The binder in this exercise covered a patch of a bacterial YlxR family protein made up of a few short strand segments, the loops beside them and parts of the neighboring helices. The surface mixed hydrophobic side chains with exposed backbone and several charged groups. The binder was a nanobody (VHH), numbered here sequentially along its chain rather than by an antibody scheme. All structures and binding effects described below were predicted by computer, and none was measured in a laboratory.

Target sequence: MAKARRTPVRTCVACRQEAGKGELIRLVRTRDGAVTLDRTGRASGRGAYVHADGACLEVARKKRSIERALRAGMPPELWSEIGA

Starting nanobody: QVQLVESGGGLVQAGGSLRLSCAASGSVSSINYMGWYRQAPGKERELVAAIDPRRGTIYYADSVKGRFTISRDNAKNTVYLQMNSLKPEDTAVYYCAAFLLRNYRLYWGQGTQVTVSS

At the start, the nanobody's CDR1 and CDR2 lay over the target's Ala52–Asp53 loop and the helix that follows it. CDR3 covered the target's Ile25 and its surroundings, while framework Tyr37 reached the target's Gly83. Each round made substitutions in the best design so far, called the parent sequence, and was compared with it.

Round 1 combined Y33W in CDR1 with L106M in CDR3, and the variant was predicted to bind much more weakly. The binder's Tyr33 had packed against the target's Ala52, Asp53 and Leu57 and hydrogen-bonded to the backbone of Ile82, while its Leu106 had rested on the target's Gly83. No reliable complex emerged for the variant. Tryptophan may have been too bulky, but its effect could not be separated from that of methionine.

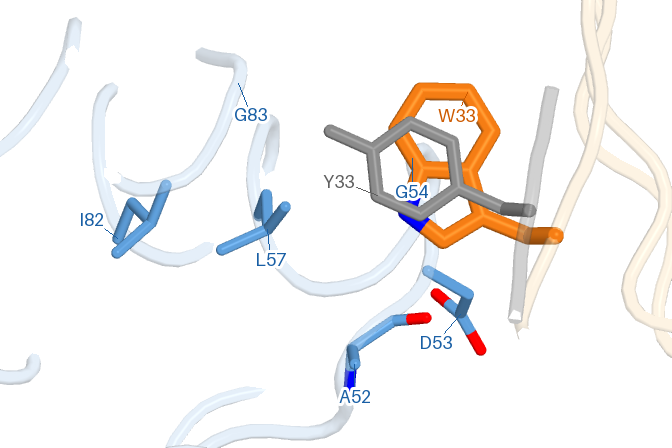
Y33W is shown near the target's Ala52, Asp53, Leu57 and Ile82, with the old side chain in gray, the new one in orange and target residues in blue. Each close-up shows one of several predicted models, with close polar atoms joined by dashes; some don't hold up in repeat predictions, and the text doesn't count them.

In round 2, T57K in CDR2 was predicted to weaken binding. The binder's Thr57 had hydrogen-bonded to the target's Asp53. Lysine might seem a natural partner for an aspartate, yet it formed no salt bridge and lay against the target's Ala55 instead. A short, well-placed hydroxyl apparently served better than a charge on a long, flexible chain.

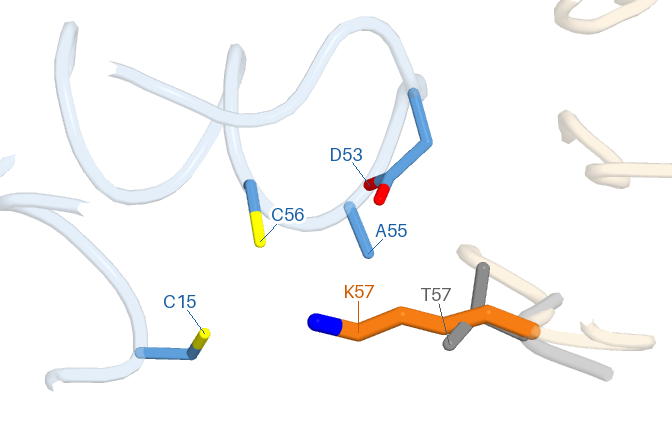
T57K is shown with the target's Asp53, Ala55 and Cys56.

Round 3 tried Y33F, which was predicted to bind far more weakly. Phenylalanine keeps the ring but lacks the hydroxyl available for bonding to the backbone of the target's Ile82. That bond may have mattered in this parent, although the variant could not be placed on the target with enough confidence to tell.

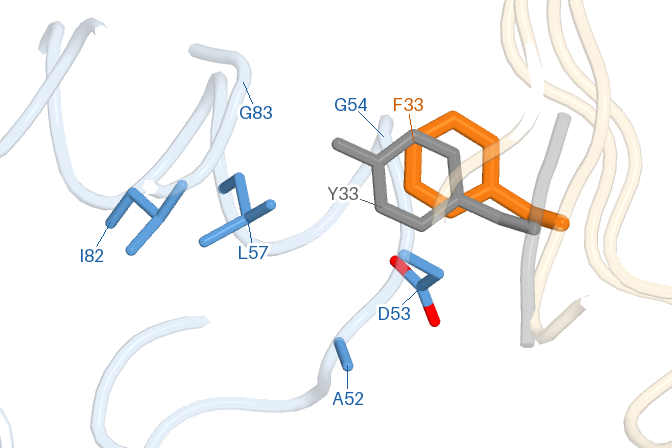
Y33F is shown among the target's Ala52, Asp53, Leu57 and Ile82.

With F99Y in round 4, predicted binding was again much weaker. The binder's Phe99, in CDR3, had packed on the target's Ile25, Ala52 and Ile82, all nonpolar. The variant gave no trustworthy binding arrangement. An added hydroxyl would plausibly need both room and a polar partner, which this site may not have offered.

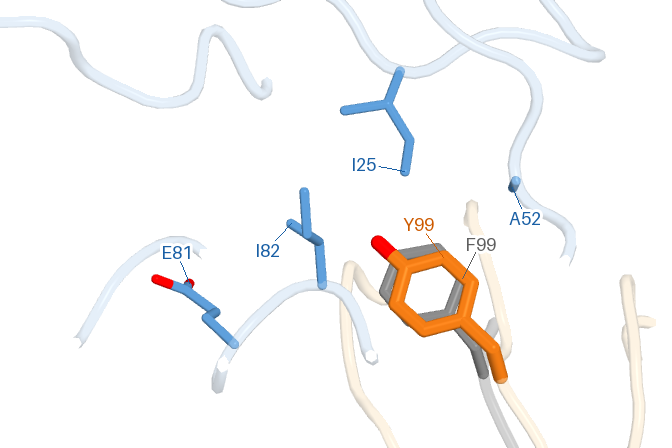
F99Y is shown beside the target's Ile25, Ala52 and Ile82.

Round 5 paired T57K with L106Y and was predicted to bind much more weakly. The changes affected the hydrogen bond to the target's Asp53 and the packing on its Gly83, and the resulting complex was too uncertain to inspect. Since T57K alone had done less harm, the larger ring at binder position 106 probably added to the loss.

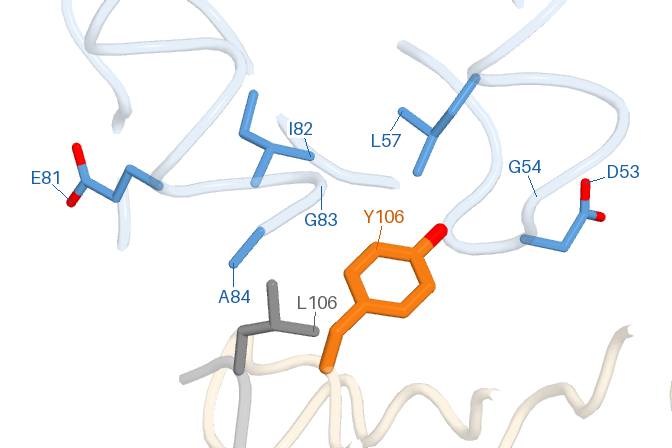
L106Y is shown near the target's Glu81, Ile82, Gly83 and Ala84.

L106I, tested alone in round 6, also gave far weaker predicted binding, with no dependable model of the complex. Isoleucine matches leucine in size but branches closer to the backbone. The binder's Leu106 had contacted only the target's Gly83, which hardly explained so large an effect, though leucine's shape may have helped position CDR3.

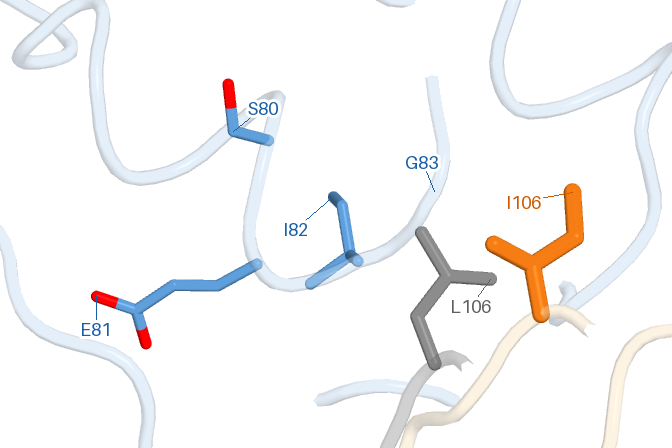
L106I is shown with the target's residues Ser80 through Gly83.

Round 7 introduced D52N in CDR2, and this variant was predicted to bind more tightly. The binder's Asp52 had sat close to the target's Asp53, putting two negative charges together. Asparagine has nearly the same shape, but is neutral and can donate hydrogen bonds. It packed on the target's Asp53 and bonded to the backbone of the target's Ala52, so a likely repulsion gave way to a favorable contact. D52N was carried forward in the parent sequence.

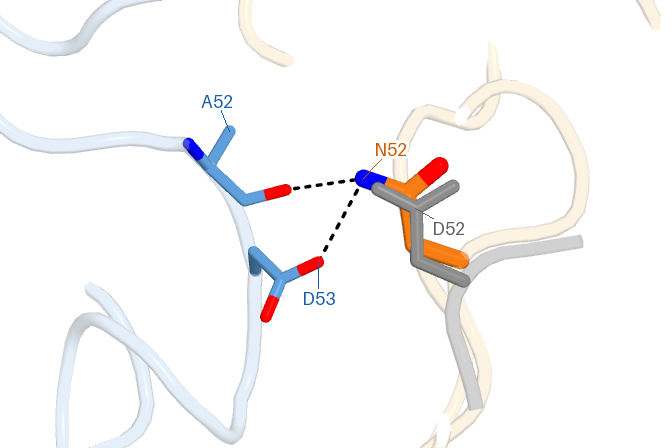
D52N is shown next to the target's Ala52 and Asp53.

In round 8, Y59S in CDR2 left predicted binding about the same. The binder's Tyr59 had lain across Gly54, Ala55 and Glu58 of the target helix, whereas serine reached only Ala55. The binder's Asp62 also came near the like-charged Glu58 of the target. Neither change had much net effect, suggesting that the ring was dispensable. The parent kept its tyrosine.

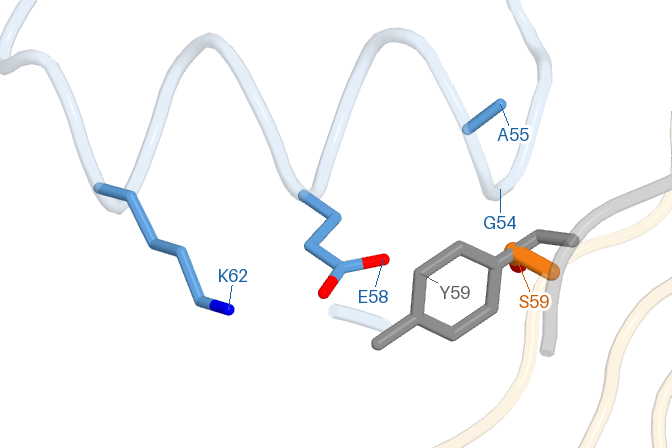
Y59S is shown with the target's Gly54, Ala55 and Glu58.

Y33T followed in round 9 and was predicted to bind much more weakly. No convincing complex was obtained. Threonine retains a hydroxyl, but it is probably too short to span the distance from the target's Ala52–Asp53 loop to Leu57 as the ring had.

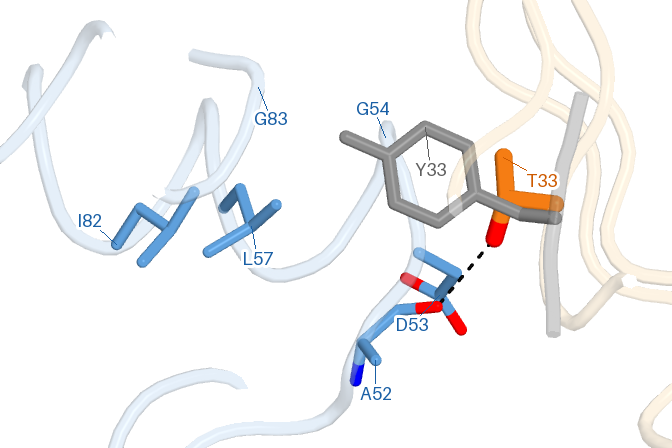
Y33T is shown near the target's Ala52, Asp53, Leu57 and Ile82.

Round 10 made Y104F in CDR3, with a large drop in predicted binding. The binder's Tyr104 had packed on the target's Ile25, Leu37 and Arg39, hydrogen-bonded to the backbone of Arg26 and Asp38, and bonded to Arg39 through its own backbone. Phenylalanine kept only the packing on Leu37 and Arg39. Elsewhere, the binder's Asn52 lost its bond to the target's Ala52. The hydroxyl seemed to anchor the ring, and perhaps to steady the wider interface.

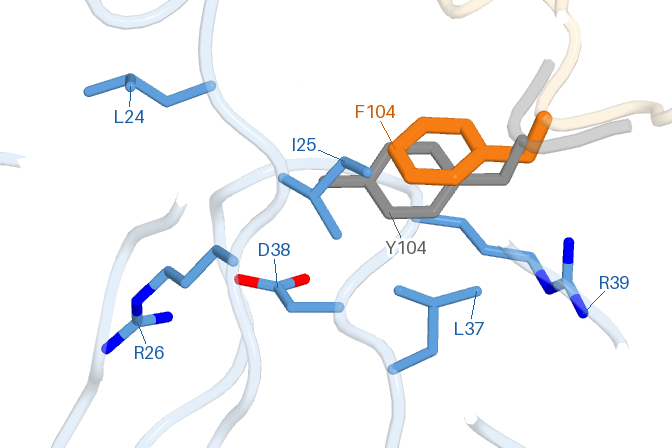
Y104F is shown among the target's Ile25, Arg26, Leu37, Asp38 and Arg39.

The T57A variant of round 11 was predicted to bind more weakly. Alanine cannot make threonine's side-chain hydrogen bond and only grazed the target's Asp53. The bond from the binder's Asn52 to the target's Ala52 disappeared as well. Both a longer and a shorter replacement had now given up the bond to Asp53, pointing to the threonine hydroxyl as the useful feature.

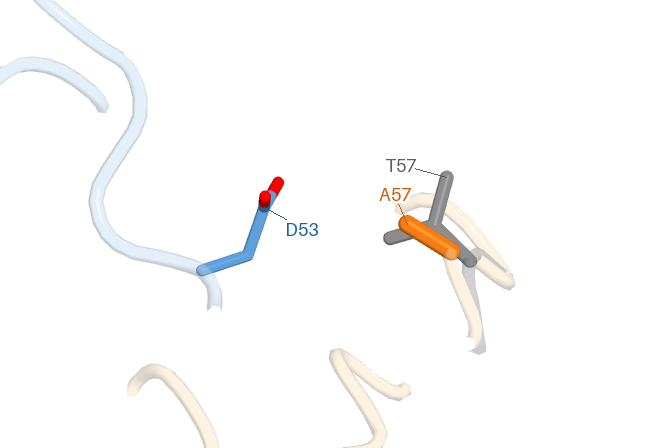
T57A is shown beside the target's Asp53.

Round 12 brought together L100V and R105K, both in CDR3, and the pair was predicted to bind more tightly. Neither position made lasting contact with the target before or after, so the contacts did not explain the gain. An effect on the loop's shape was possible, but neither substitution could be credited alone. Both joined D52N in the parent sequence.

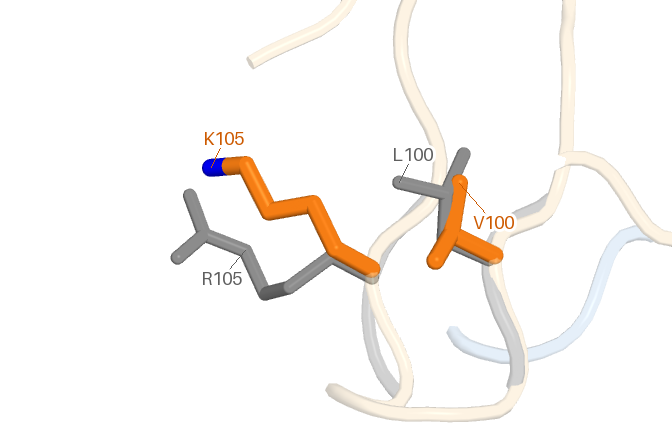
L100V and R105K are shown, with no target residue close enough to be drawn.

Round 13 returned to Y104F on this updated parent, and predicted binding was weaker. Phenylalanine again packed on the target's Leu37 and Arg39 but lost the contact with Ile25 and the hydrogen bond to the backbone of Arg26. The penalty was smaller than before, yet both backgrounds favored the hydroxyl.

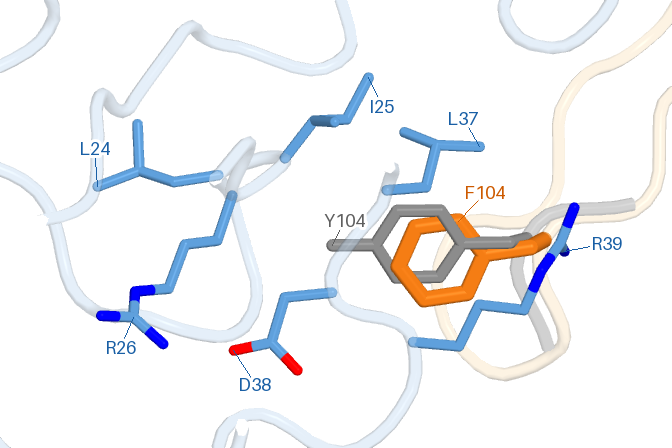
Y104F is shown with the target's Ile25, Arg26, Leu37 and Arg39.

In round 14, N52F together with Y104F was predicted to bind much more weakly, and the binder's placement became uncertain. In this parent, the binder's Asn52 had hydrogen-bonded to both the target's Asp53 and the backbone of its Ala52, which a phenylalanine side chain cannot do. Because Y104F alone had cost less, putting a bulky nonpolar ring in that polar site probably deepened the loss.

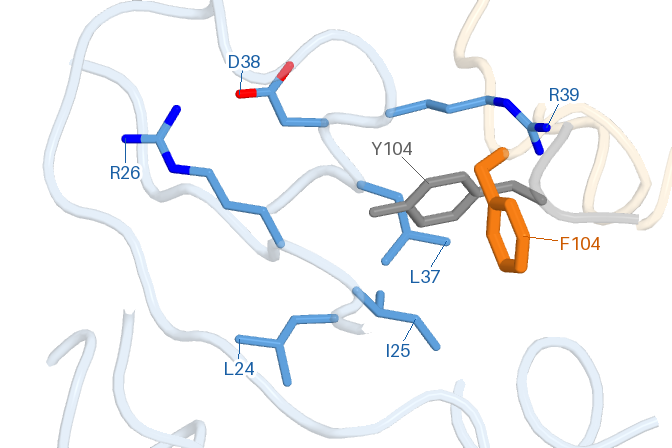
Y104F is shown near the target's Leu24 through Arg26 and Leu37 through Arg39.

Round 15 joined N32D in CDR1 to T57L in CDR2, giving far weaker predicted binding. The binder's Asn32 had packed on the target's Ala52, which aspartate scarcely reached. Leucine at binder position 57 lost the hydrogen bond to the target's Asp53 and only brushed that residue and Ala55. This agreed with the earlier threonine replacements, although the share due to the new negative charge remained unknown.

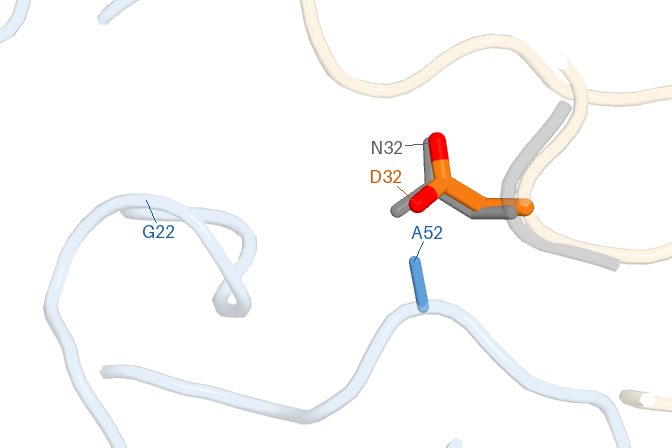
N32D is shown with the target's Gly22 and Ala52.

Y33K, in round 16, was predicted to bind more weakly. Lysine packed on the target's Asp53 without a salt bridge, gave up Ala52 and Leu57, and bonded to the backbone of Gly83 instead of Ile82. Nearby, the binder's Tyr37 lost its packing on the target's Gly83 and gained a bond to the backbone of Ala84. The binder's Phe99 traded the target's Ile25 for Gly83, and its Asn52 lost the bond to the target's Ala52. The new contacts apparently did not make up for the ring's broad packing.

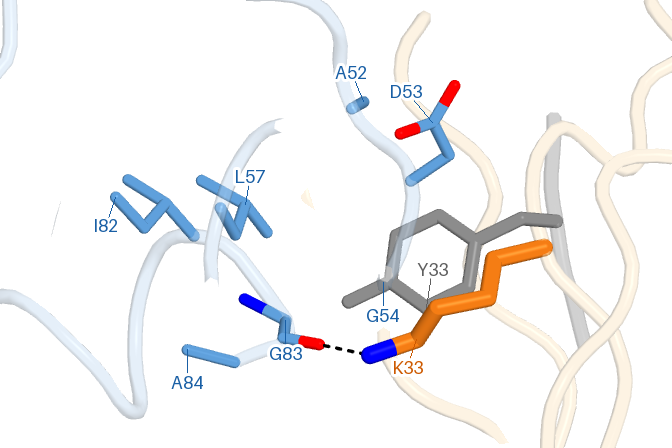
Y33K is shown among the target's Ala52, Asp53, Leu57, Ile82 and Gly83.

Round 17 combined F99I and L101F in CDR3 and was predicted to bind much more weakly, yielding no credible complex. The binder's Phe99 and Leu101 had shared the target's Ile25 and Ala52, with the former also reaching Ile82 and the latter Glu23 and Leu24. Both replacements were hydrophobic, so shape was the likely problem, though it was unclear which one was responsible.

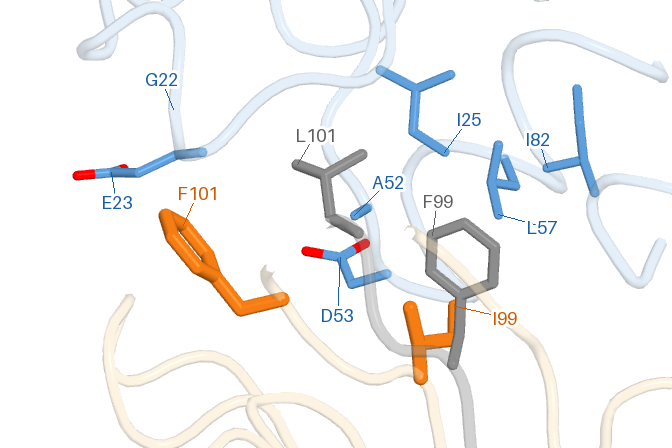
F99I and L101F are shown near the target's Glu23, Ile25, Ala52 and Ile82.

Round 18 revisited Y33F, and the variant was predicted to bind more tightly. Phenylalanine gave up the hydrogen bond to the target's Ile82, kept the packing on Ala52, Asp53 and Leu57, and added Gly54. The ring thus appeared to matter more than the hydroxyl here. The same substitution had fared very poorly in round 3, before D52N, L100V and R105K were present. The neighboring Asn52 may have secured the binder enough to spare the bond, but no variant isolated that link. Y33F was kept.

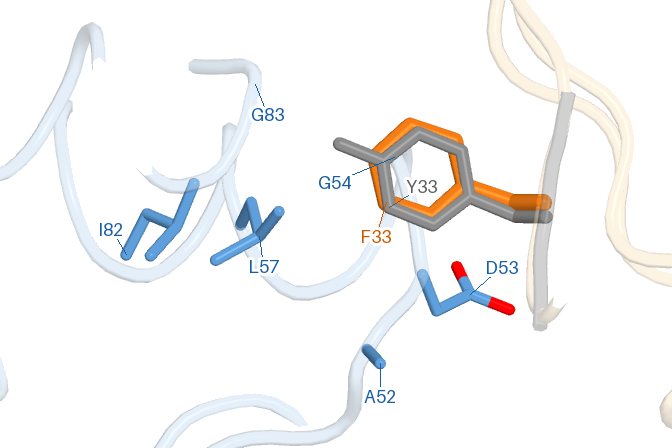
Y33F is shown with the target's Ala52, Asp53, Gly54, Leu57 and Ile82.

The best design overall therefore carried Y33F, D52N, L100V and R105K. It was predicted to bind much more tightly than the starting nanobody, and its interface was modelled with confidence.

Final nanobody: QVQLVESGGGLVQAGGSLRLSCAASGSVSSINFMGWYRQAPGKERELVAAINPRRGTIYYADSVKGRFTISRDNAKNTVYLQMNSLKPEDTAVYYCAAFVLRNYKLYWGQGTQVTVSS

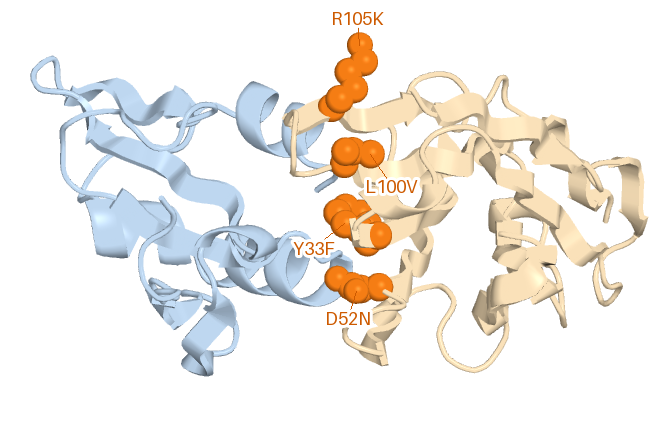
The whole final complex is shown with the target in pale blue, the binder in pale orange and the side chains that differ from the start as orange spheres.

For this target, the predictions favored a binder that surrounded the target's Asp53 with well-placed polar groups: a neutral Asn52, the short hydroxyl of Thr57 and a salt bridge from Arg55, which was never varied. They disfavored a negative charge at binder position 52, and lysines at binder positions 33 and 57 were no help. Position 33 did best with a six-membered aromatic ring against the target's Ala52 and Leu57, with phenylalanine preferred only once the other retained substitutions were present.

In CDR3, the predictions favored keeping the binder's Phe99 and Leu101 on the hydrophobic patch around the target's Ile25, Tyr104 with its bond to the backbone of the target's Arg26, and Leu106 against the target's Gly83. Even conservative changes among these were costly. The binder's Tyr59 was more forgiving, and the pair Val100 and Lys105 helped without steady target contact. Since one substitution reversed its effect between parents, each preference is best rechecked whenever the surrounding sequence changes.